Scientist: Our target is a DUF4177 domain-containing protein from Alphaproteobacteria: MRLWEYRIKQYTYNLHDKNIQKRSRQNYEVEEILSDFGKEGYELVNVITEPILDDKYKNNGEFLRTFFLKKERI

The starting design is a 77-residue minibinder: MREVFDRTFTREEFDAHLDRMQRRIARNKILRRAARRPLTPAEIAAIERRFRRLFDRIKRRAAGGPDGAGPLEVVVQ

The predicted pose of the binder on its target:
């Protein structure tokens, strides 16, 4: 029987943030996060990105990104 | 990006969290459409069957806000 550790990690980001003006820079950040988890032995199960909505169901550029991860335990 | 959550889970908790998140995303997609245009009665009925807890909010938006002609019964859960 294989034993697994399950982990969920969430981040927020805003497309209007002046420090994230270049889309490629944000892609590198995601790749770095995944690489770090891969070094710890985690596999990606799913990644979900959703807009954060106000009470009028409009998005102001803020997003929630959720990483669903698993790692086999010895 | 700014980290806001990092936690380990049992298999059951992990699966439940993923399912809840996917359902929330589906509901939010419908709510955004409702905010952009009035829904037909058929669309409202379909939403009611799937997402009863959020139906009151959708009905108010589809009827044009708090003072609109709310054509559907309020469903309380």
């Amino acid at each position: 029987m294989r034993l697994w550790e399950y982990r969920i990690k969430q981040y927020t980001y805003n497309l209007h943030d002046k420090n994230i003006q270049k889309r490629s820079r944000q892609n590198y950040e995601v790749e770095e996060i995944l690489s770090d988890f891969g070094k710890e032995g985690y596999e990606l199960v799913n990644v979900i990105t959703e807009p954060i909505l106000d009470d009028k169901y409009k998005n102001n550029g803020e997003f929630l990104r959720t990483f669903f991860l698993k790692k086999e335990r010895i | 990006m700014r980290e806001v959550f990092d936690r380990t889970f049992t298999r059951e908790e992990f699966d439940a969290h993923l399912d809840r998140m996917q359902r929330r995303i589906a509901r939010n997609k419908i709510l955004r459409r409702a905010a952009r245009r009035p829904l037909t009665p058929a669309e409202i009925a379909a939403i009611e069957r799937r997402f009863r807890r959020l139906f009151d909010r959708i009905k108010r938006r589809a009827a044009g806000g708090p003072d609109g002609a709310g054509p559907l019964e309020v469903v309380v859960q």

How does it sit?

Colleague: Its first strand pairs with the target's backbone from Tyr6 to Thr12. Its first helix lies across the target's sheet, with binder Phe14, Leu18, Met21 and Ile25 covering a hydrophobic patch that includes target Ile8, Ile48 and Phe68. All structures and outcomes here are computed predictions, untested by experiment.

Scientist: Call the best design so far the parent. Do the binder swaps p.Phe5Val, p.Arg7Phe and p.Leu31Ile cost us any binding?

Colleague: Yes, predicted binding falls. The strand's backbone bonds survive and Ile31 still meets target Tyr57, but the shorter Val5 no longer reaches target Ile8. That gap may contribute, though the swaps aren't separated.

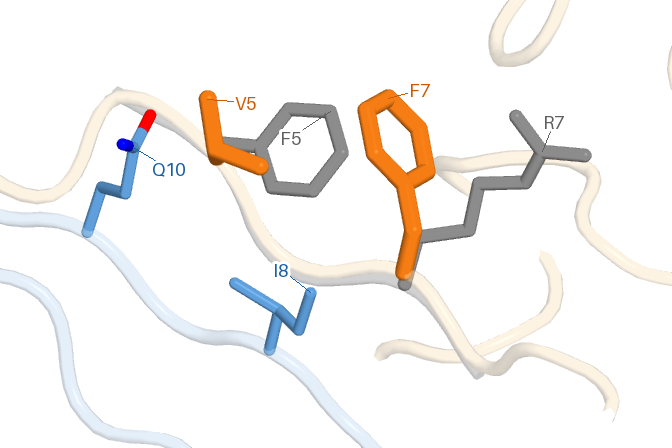
Swaps p.Phe5Val and p.Arg7Phe by target Ile8 and Gln10, with old side chains gray, new ones orange and target residues blue. Dashes in these pictures mark polar contacts in a single prediction; the text goes by what most predictions agree on, which may be fewer bonds.

Scientist: Do p.Arg2Ser, p.Phe9Ser and p.Leu18Val compromise binding?

Colleague: Yes, severely, in the prediction, and the variant has no reliable placement. In the parent, Arg2 hydrogen-bonds to target Thr12, while Phe9 and Leu18 cover target Ile8 and Phe68. Shrinking all three plausibly removes too much support.

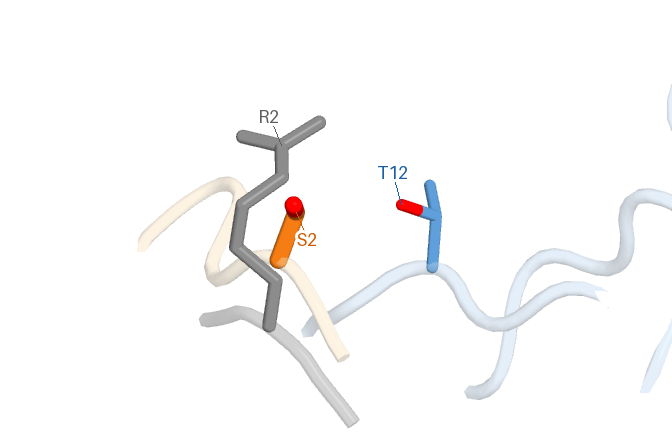
Swap p.Arg2Ser beside target Thr12.

Scientist: Are p.Asp6Glu, p.Ala35Arg and p.Arg57Lys harmful or helpful to the complex?

Colleague: Very harmful, as modelled, leaving its arrangement uncertain. The parent's Asp6 forms salt bridges with target Arg7 and Lys9, its Ala35 touches target Tyr57, and its Arg57 has no lasting partner on the target. Longer glutamate might misalign those bridges, or arginine might crowd position 35.

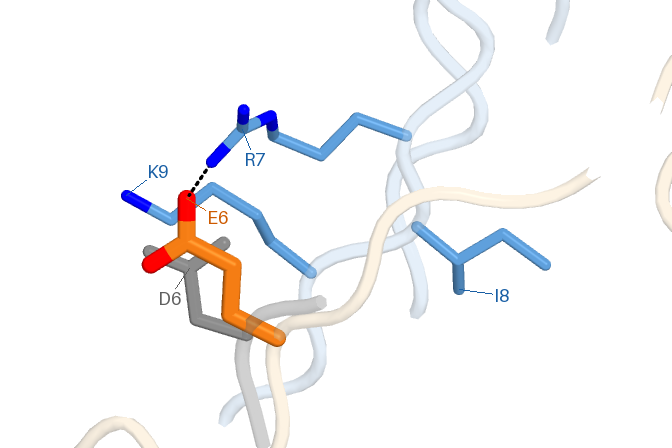
Swap p.Asp6Glu near target Arg7, Ile8 and Lys9.

Scientist: How do p.Glu3Asp, p.Thr8Ala and p.Phe14Glu alter the interaction?

Colleague: It is predicted to be greatly diminished, with no dependable pose. The parent's Glu3 pairs with target Lys9, and its Thr8 rests against target Glu5 and Arg7. I suspect Glu14 most, since it puts a charge where phenylalanine nestles among target Tyr6, Ile8, Val45 and Phe68.

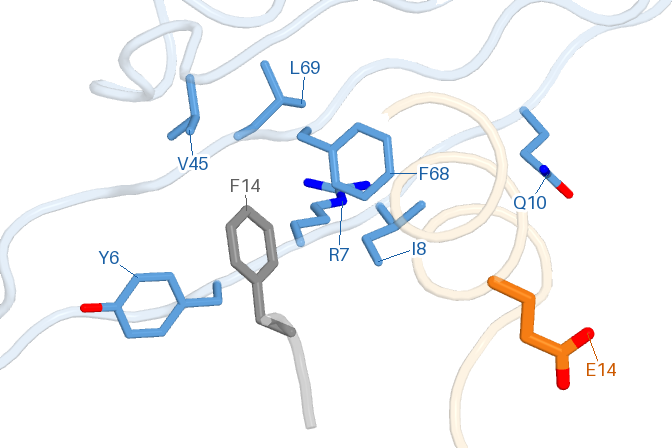
Swap p.Phe14Glu, overlaid on the parent's pose, among target Tyr6, Ile8, Val45 and Phe68.

Scientist: Would you expect the p.Arg11Lys variant to bind less well?

Colleague: No, comparable binding is expected, and the parent stays. Lysine, also long and positive, keeps this helix position against target Tyr6. Binder His17 picks up target Phe68 without evident benefit.

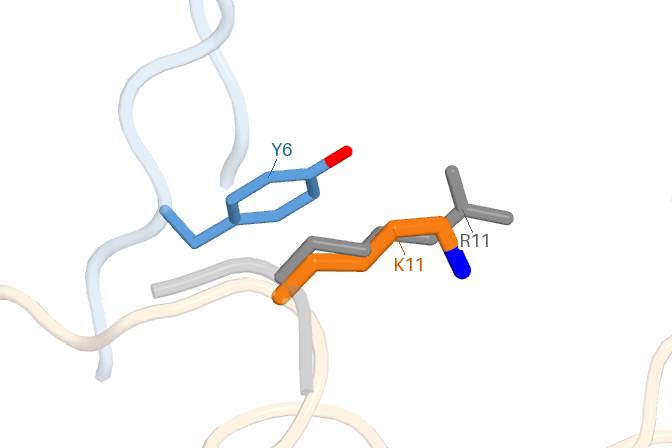
Swap p.Arg11Lys beside target Tyr6.

Scientist: True or false: p.Ala62Gly changes binding very little.

Colleague: True, as predicted, so alanine stays. In this parent's second helix, neither alanine nor glycine at that position touches the target consistently, so removing the methyl group sacrifices no packing against it.

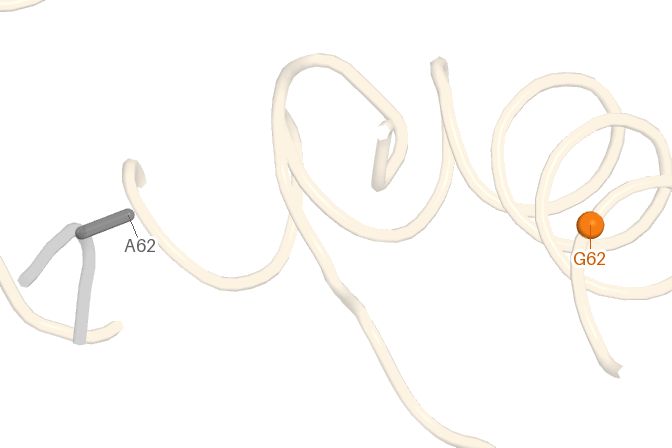
Swap p.Ala62Gly, with the parent overlaid on the variant's pose and no target residue close enough to draw.

Scientist: Is there a cost to p.Phe5Asp, p.Met21Asn and p.Ile25Asn?

Colleague: Yes, computed binding weakens. Asp5 loses target Ile8. On the helix, Asn21 keeps target Phe68 but loses Ile48 and Thr66, while Asn25 keeps target Ile48 but loses Glu50. Short polar groups probably cover this largely hydrophobic surface poorly.

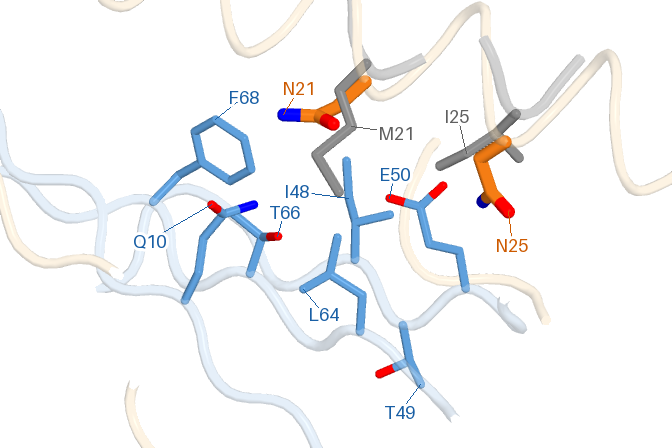
Swaps p.Met21Asn and p.Ile25Asn near target Ile48, Glu50, Thr66 and Phe68.

Scientist: Do p.Phe14Leu, p.His17Met and p.Arg32Lys compromise binding relative to the parent?

Colleague: Yes, a large loss is predicted. The parent's Phe14 and His17 share target Ile8, and its Arg32 hydrogen-bonds to the backbone of target Tyr57. Altering both ends of the helix might loosen it, but the variant's placement is too uncertain to tell.

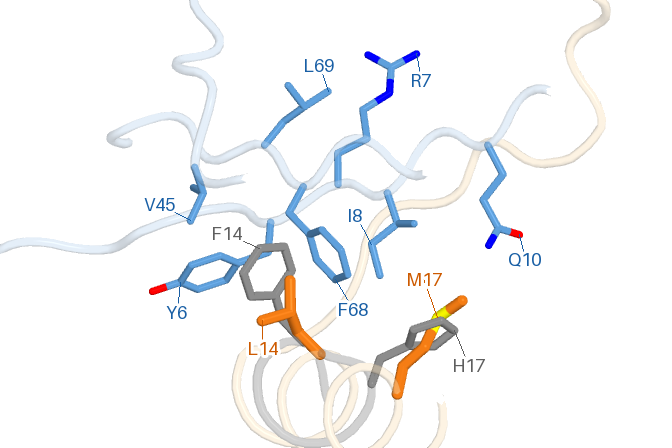
Swaps p.Phe14Leu and p.His17Met near target Tyr6, Ile8 and Phe68.

Scientist: Harmful or helpful: p.Arg7Asn, p.Thr8Val and p.Phe14Leu?

Colleague: Harmful to predicted binding. Both strand positions keep their contacts. The smaller Leu14 holds target Tyr6, Ile8 and Phe68 but loses Val45 and Leu69, and binder Met1 leaves target Arg65. Thinner packing may matter in this combination, but leucine can't be blamed alone.

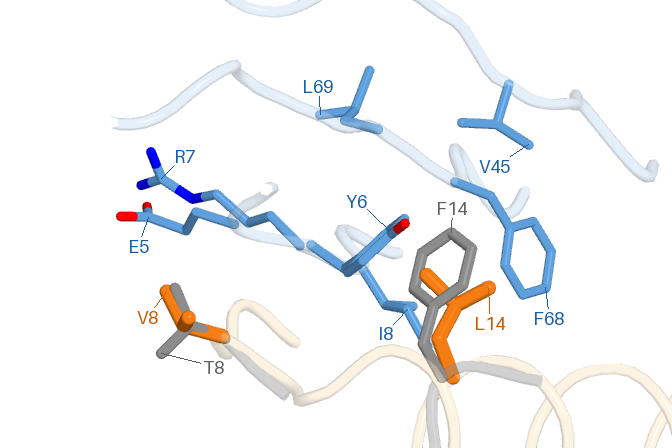
Swaps p.Phe14Leu and p.Thr8Val near target Glu5, Tyr6, Arg7 and Phe68.

Scientist: Tell me how p.Glu3Pro alters the interaction.

Colleague: The modelled interaction is enhanced, and this variant becomes the parent. Pro3 gives up the salt bridge to target Lys9 while staying against target Tyr11. No new contact explains the gain. Proline may suit that aromatic ring, or hold the strand in a shape ready for pairing.

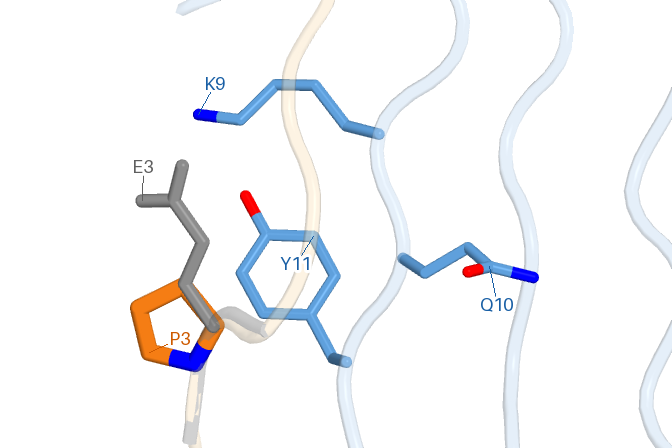
Swap p.Glu3Pro beside target Lys9, Gln10 and Tyr11.

Scientist: Would you anticipate weaker binding from p.Arg24Tyr, p.Leu31Trp and p.Arg32Glu?

Colleague: Yes, far weaker binding is predicted. Tyr24 loses the salt bridge to target Glu50, and Glu32 loses target Leu53 and Tyr57. The binder shifts, with Trp31 moving from target Tyr57 to Thr49, Glu50, Pro51 and Phe63. The arginines may have been helping to position the helix.

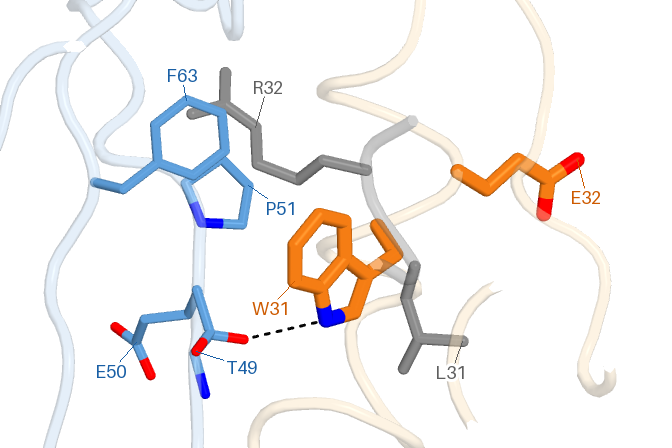
Swaps p.Leu31Trp and p.Arg32Glu, with the parent overlaid on the variant's pose, and target Thr49, Glu50, Pro51 and Phe63.

Scientist: True or false: p.Phe5Leu makes little difference.

Colleague: True for predicted binding, so the parent stands. Leu5 keeps target Ile8 and Gln10, although binder Met1 sheds some contacts. Valine and aspartate both missed target Ile8, which suggests that hydrophobic reach matters more here than an aromatic ring.

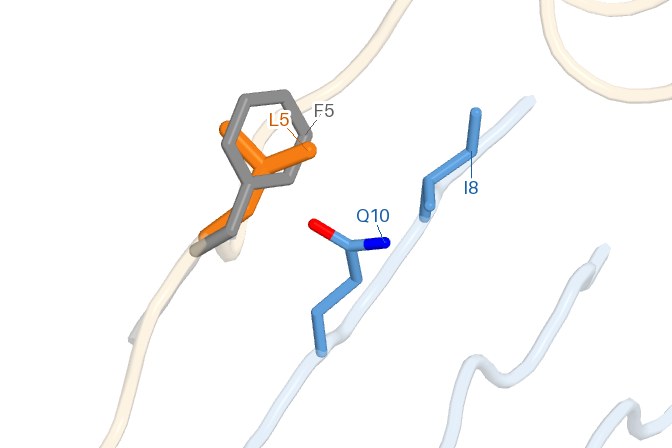
Swap p.Phe5Leu beside target Ile8 and Gln10.

Scientist: Do p.Phe9Tyr, p.Arg11Gln and p.His17Gln cost us anything?

Colleague: Yes, modelled binding drops. Tyr9 and Gln17 still touch target Ile8, and Gln11 still meets target Tyr6, so the local contacts don't explain it. The binder does move, and its Arg32 loses the hydrogen bond to target Tyr57.

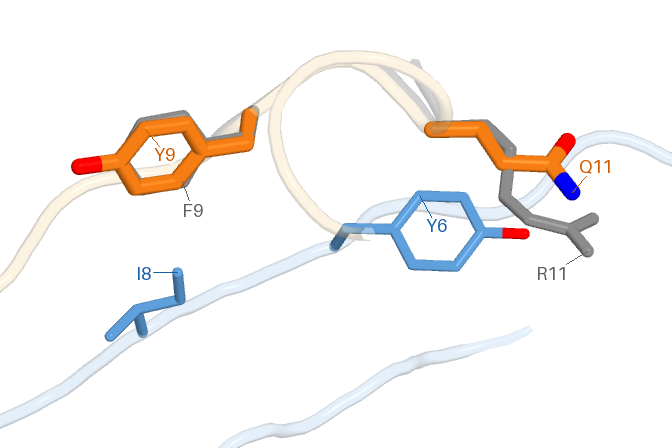
Swaps p.Phe9Tyr and p.Arg11Gln by target Tyr6 and Ile8.

Scientist: Does p.Met21Ile compromise binding?

Colleague: No, it is predicted to roughly match the parent, which is retained. Ile21 loses target Glu50 but still covers target Ile48, Thr66 and Phe68. Unlike asparagine, it seems to preserve the hydrophobic cover that methionine supplies.

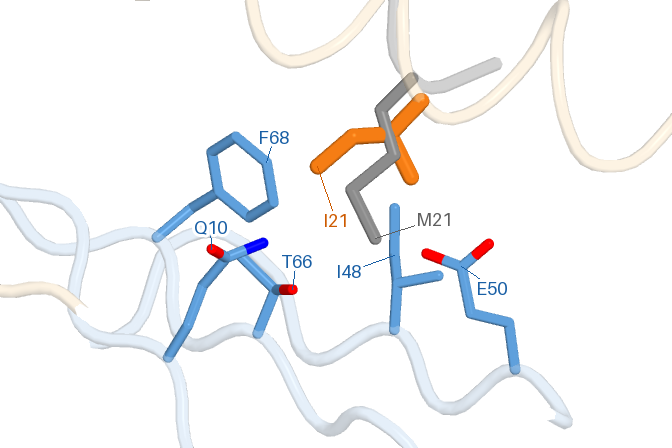
Swap p.Met21Ile near target Ile48, Glu50, Thr66 and Phe68.

Scientist: Is p.Leu18Ile harmful or helpful?

Colleague: Harmful, by the prediction. Both isomers touch target Phe68, so the contacts give no reason. Isoleucine branches next to the backbone, which may fit this helix less well. The earlier valine shares that shape, though it came with other swaps.

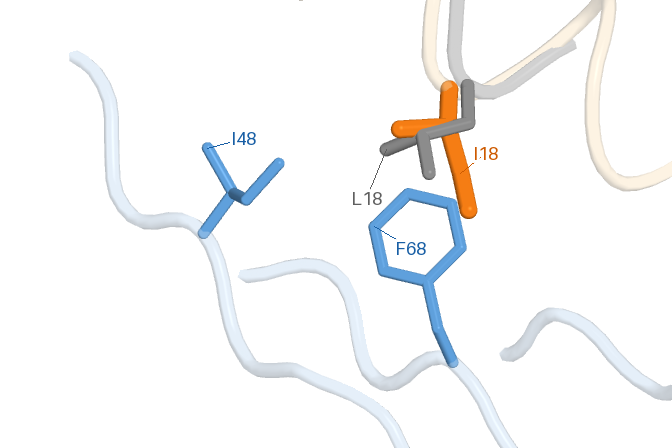
Swap p.Leu18Ile near target Ile48 and Phe68.

Scientist: How do p.Phe14Leu, p.Leu31Trp and p.Arg32Tyr alter the interaction?

Colleague: The predicted interaction is enhanced, and all three are kept. Leu14 holds target Tyr6 and Ile8 but releases Val45 and Phe68. Trp31 offers target Tyr57 a broad aromatic surface, while Tyr32 keeps target Leu53 without arginine's hydrogen bond.

Elsewhere, binder Met21 leaves target Ile48, but new hydrogen bonds join binder Arg61 and Leu72 to target Asn46, and binder Ala62 to target Tyr6. Perhaps the combination lets the second helix and following loop settle closer. Leu14 and Trp31 each appeared in poorer variants too, so no single swap earns the credit.

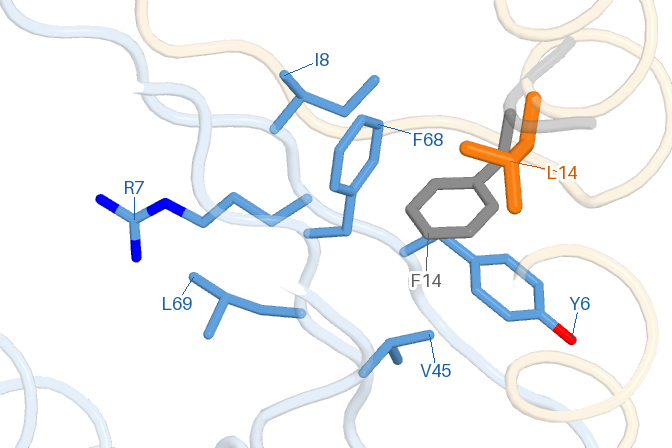
Swap p.Phe14Leu among target Tyr6, Ile8, Val45 and Phe68.

Scientist: Which design is best overall?

Colleague: The one carrying p.Glu3Pro, p.Phe14Leu, p.Leu31Trp and p.Arg32Tyr, which has a confidently modelled interface and is predicted to bind far better than the start: MRPVFDRTFTREELDAHLDRMQRRIARNKIWYRAARRPLTPAEIAAIERRFRRLFDRIKRRAAGGPDGAGPLEVVVQ

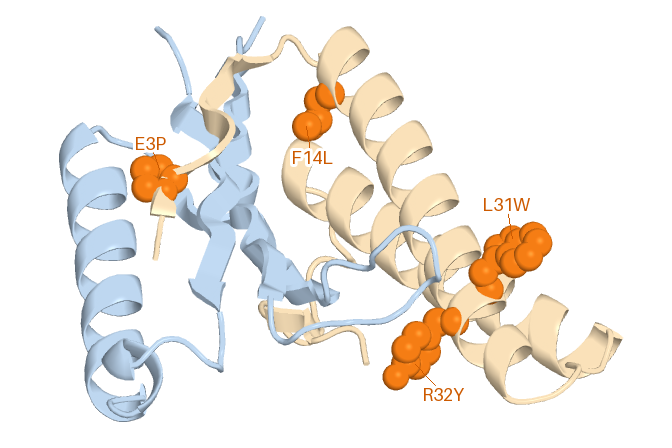
The whole final complex, with the target pale blue, the binder pale orange and side chains that differ from the start as orange spheres.

Scientist: So what does this target want from a binder?

Colleague: The predictions favor backbone pairing along target Tyr6 to Thr12, and the best design also pairs binder Leu72, Val74 and Val76 along target Val47 and Thr49. On the binder's first strand, they favor proline at 3, phenylalanine or leucine at 5, and probably Phe9, with Asp6 facing target Arg7 and Lys9.

On the first helix, they favor a hydrophobic face: phenylalanine or, in suitable company, leucine at 14, leucine at 18, and methionine or isoleucine at 21. Binder Arg24 pairs with target Glu50, and aromatics at 31 and 32, introduced alongside Leu14, meet target Tyr57 and Leu53. The second helix's Leu54, Phe55 and Ile58 cover target Ile48.

They disfavor isoleucine at 18 and combinations that put short polar or charged residues at 5, 9, 14, 21 or 25, although those grouped swaps leave each position's share uncertain.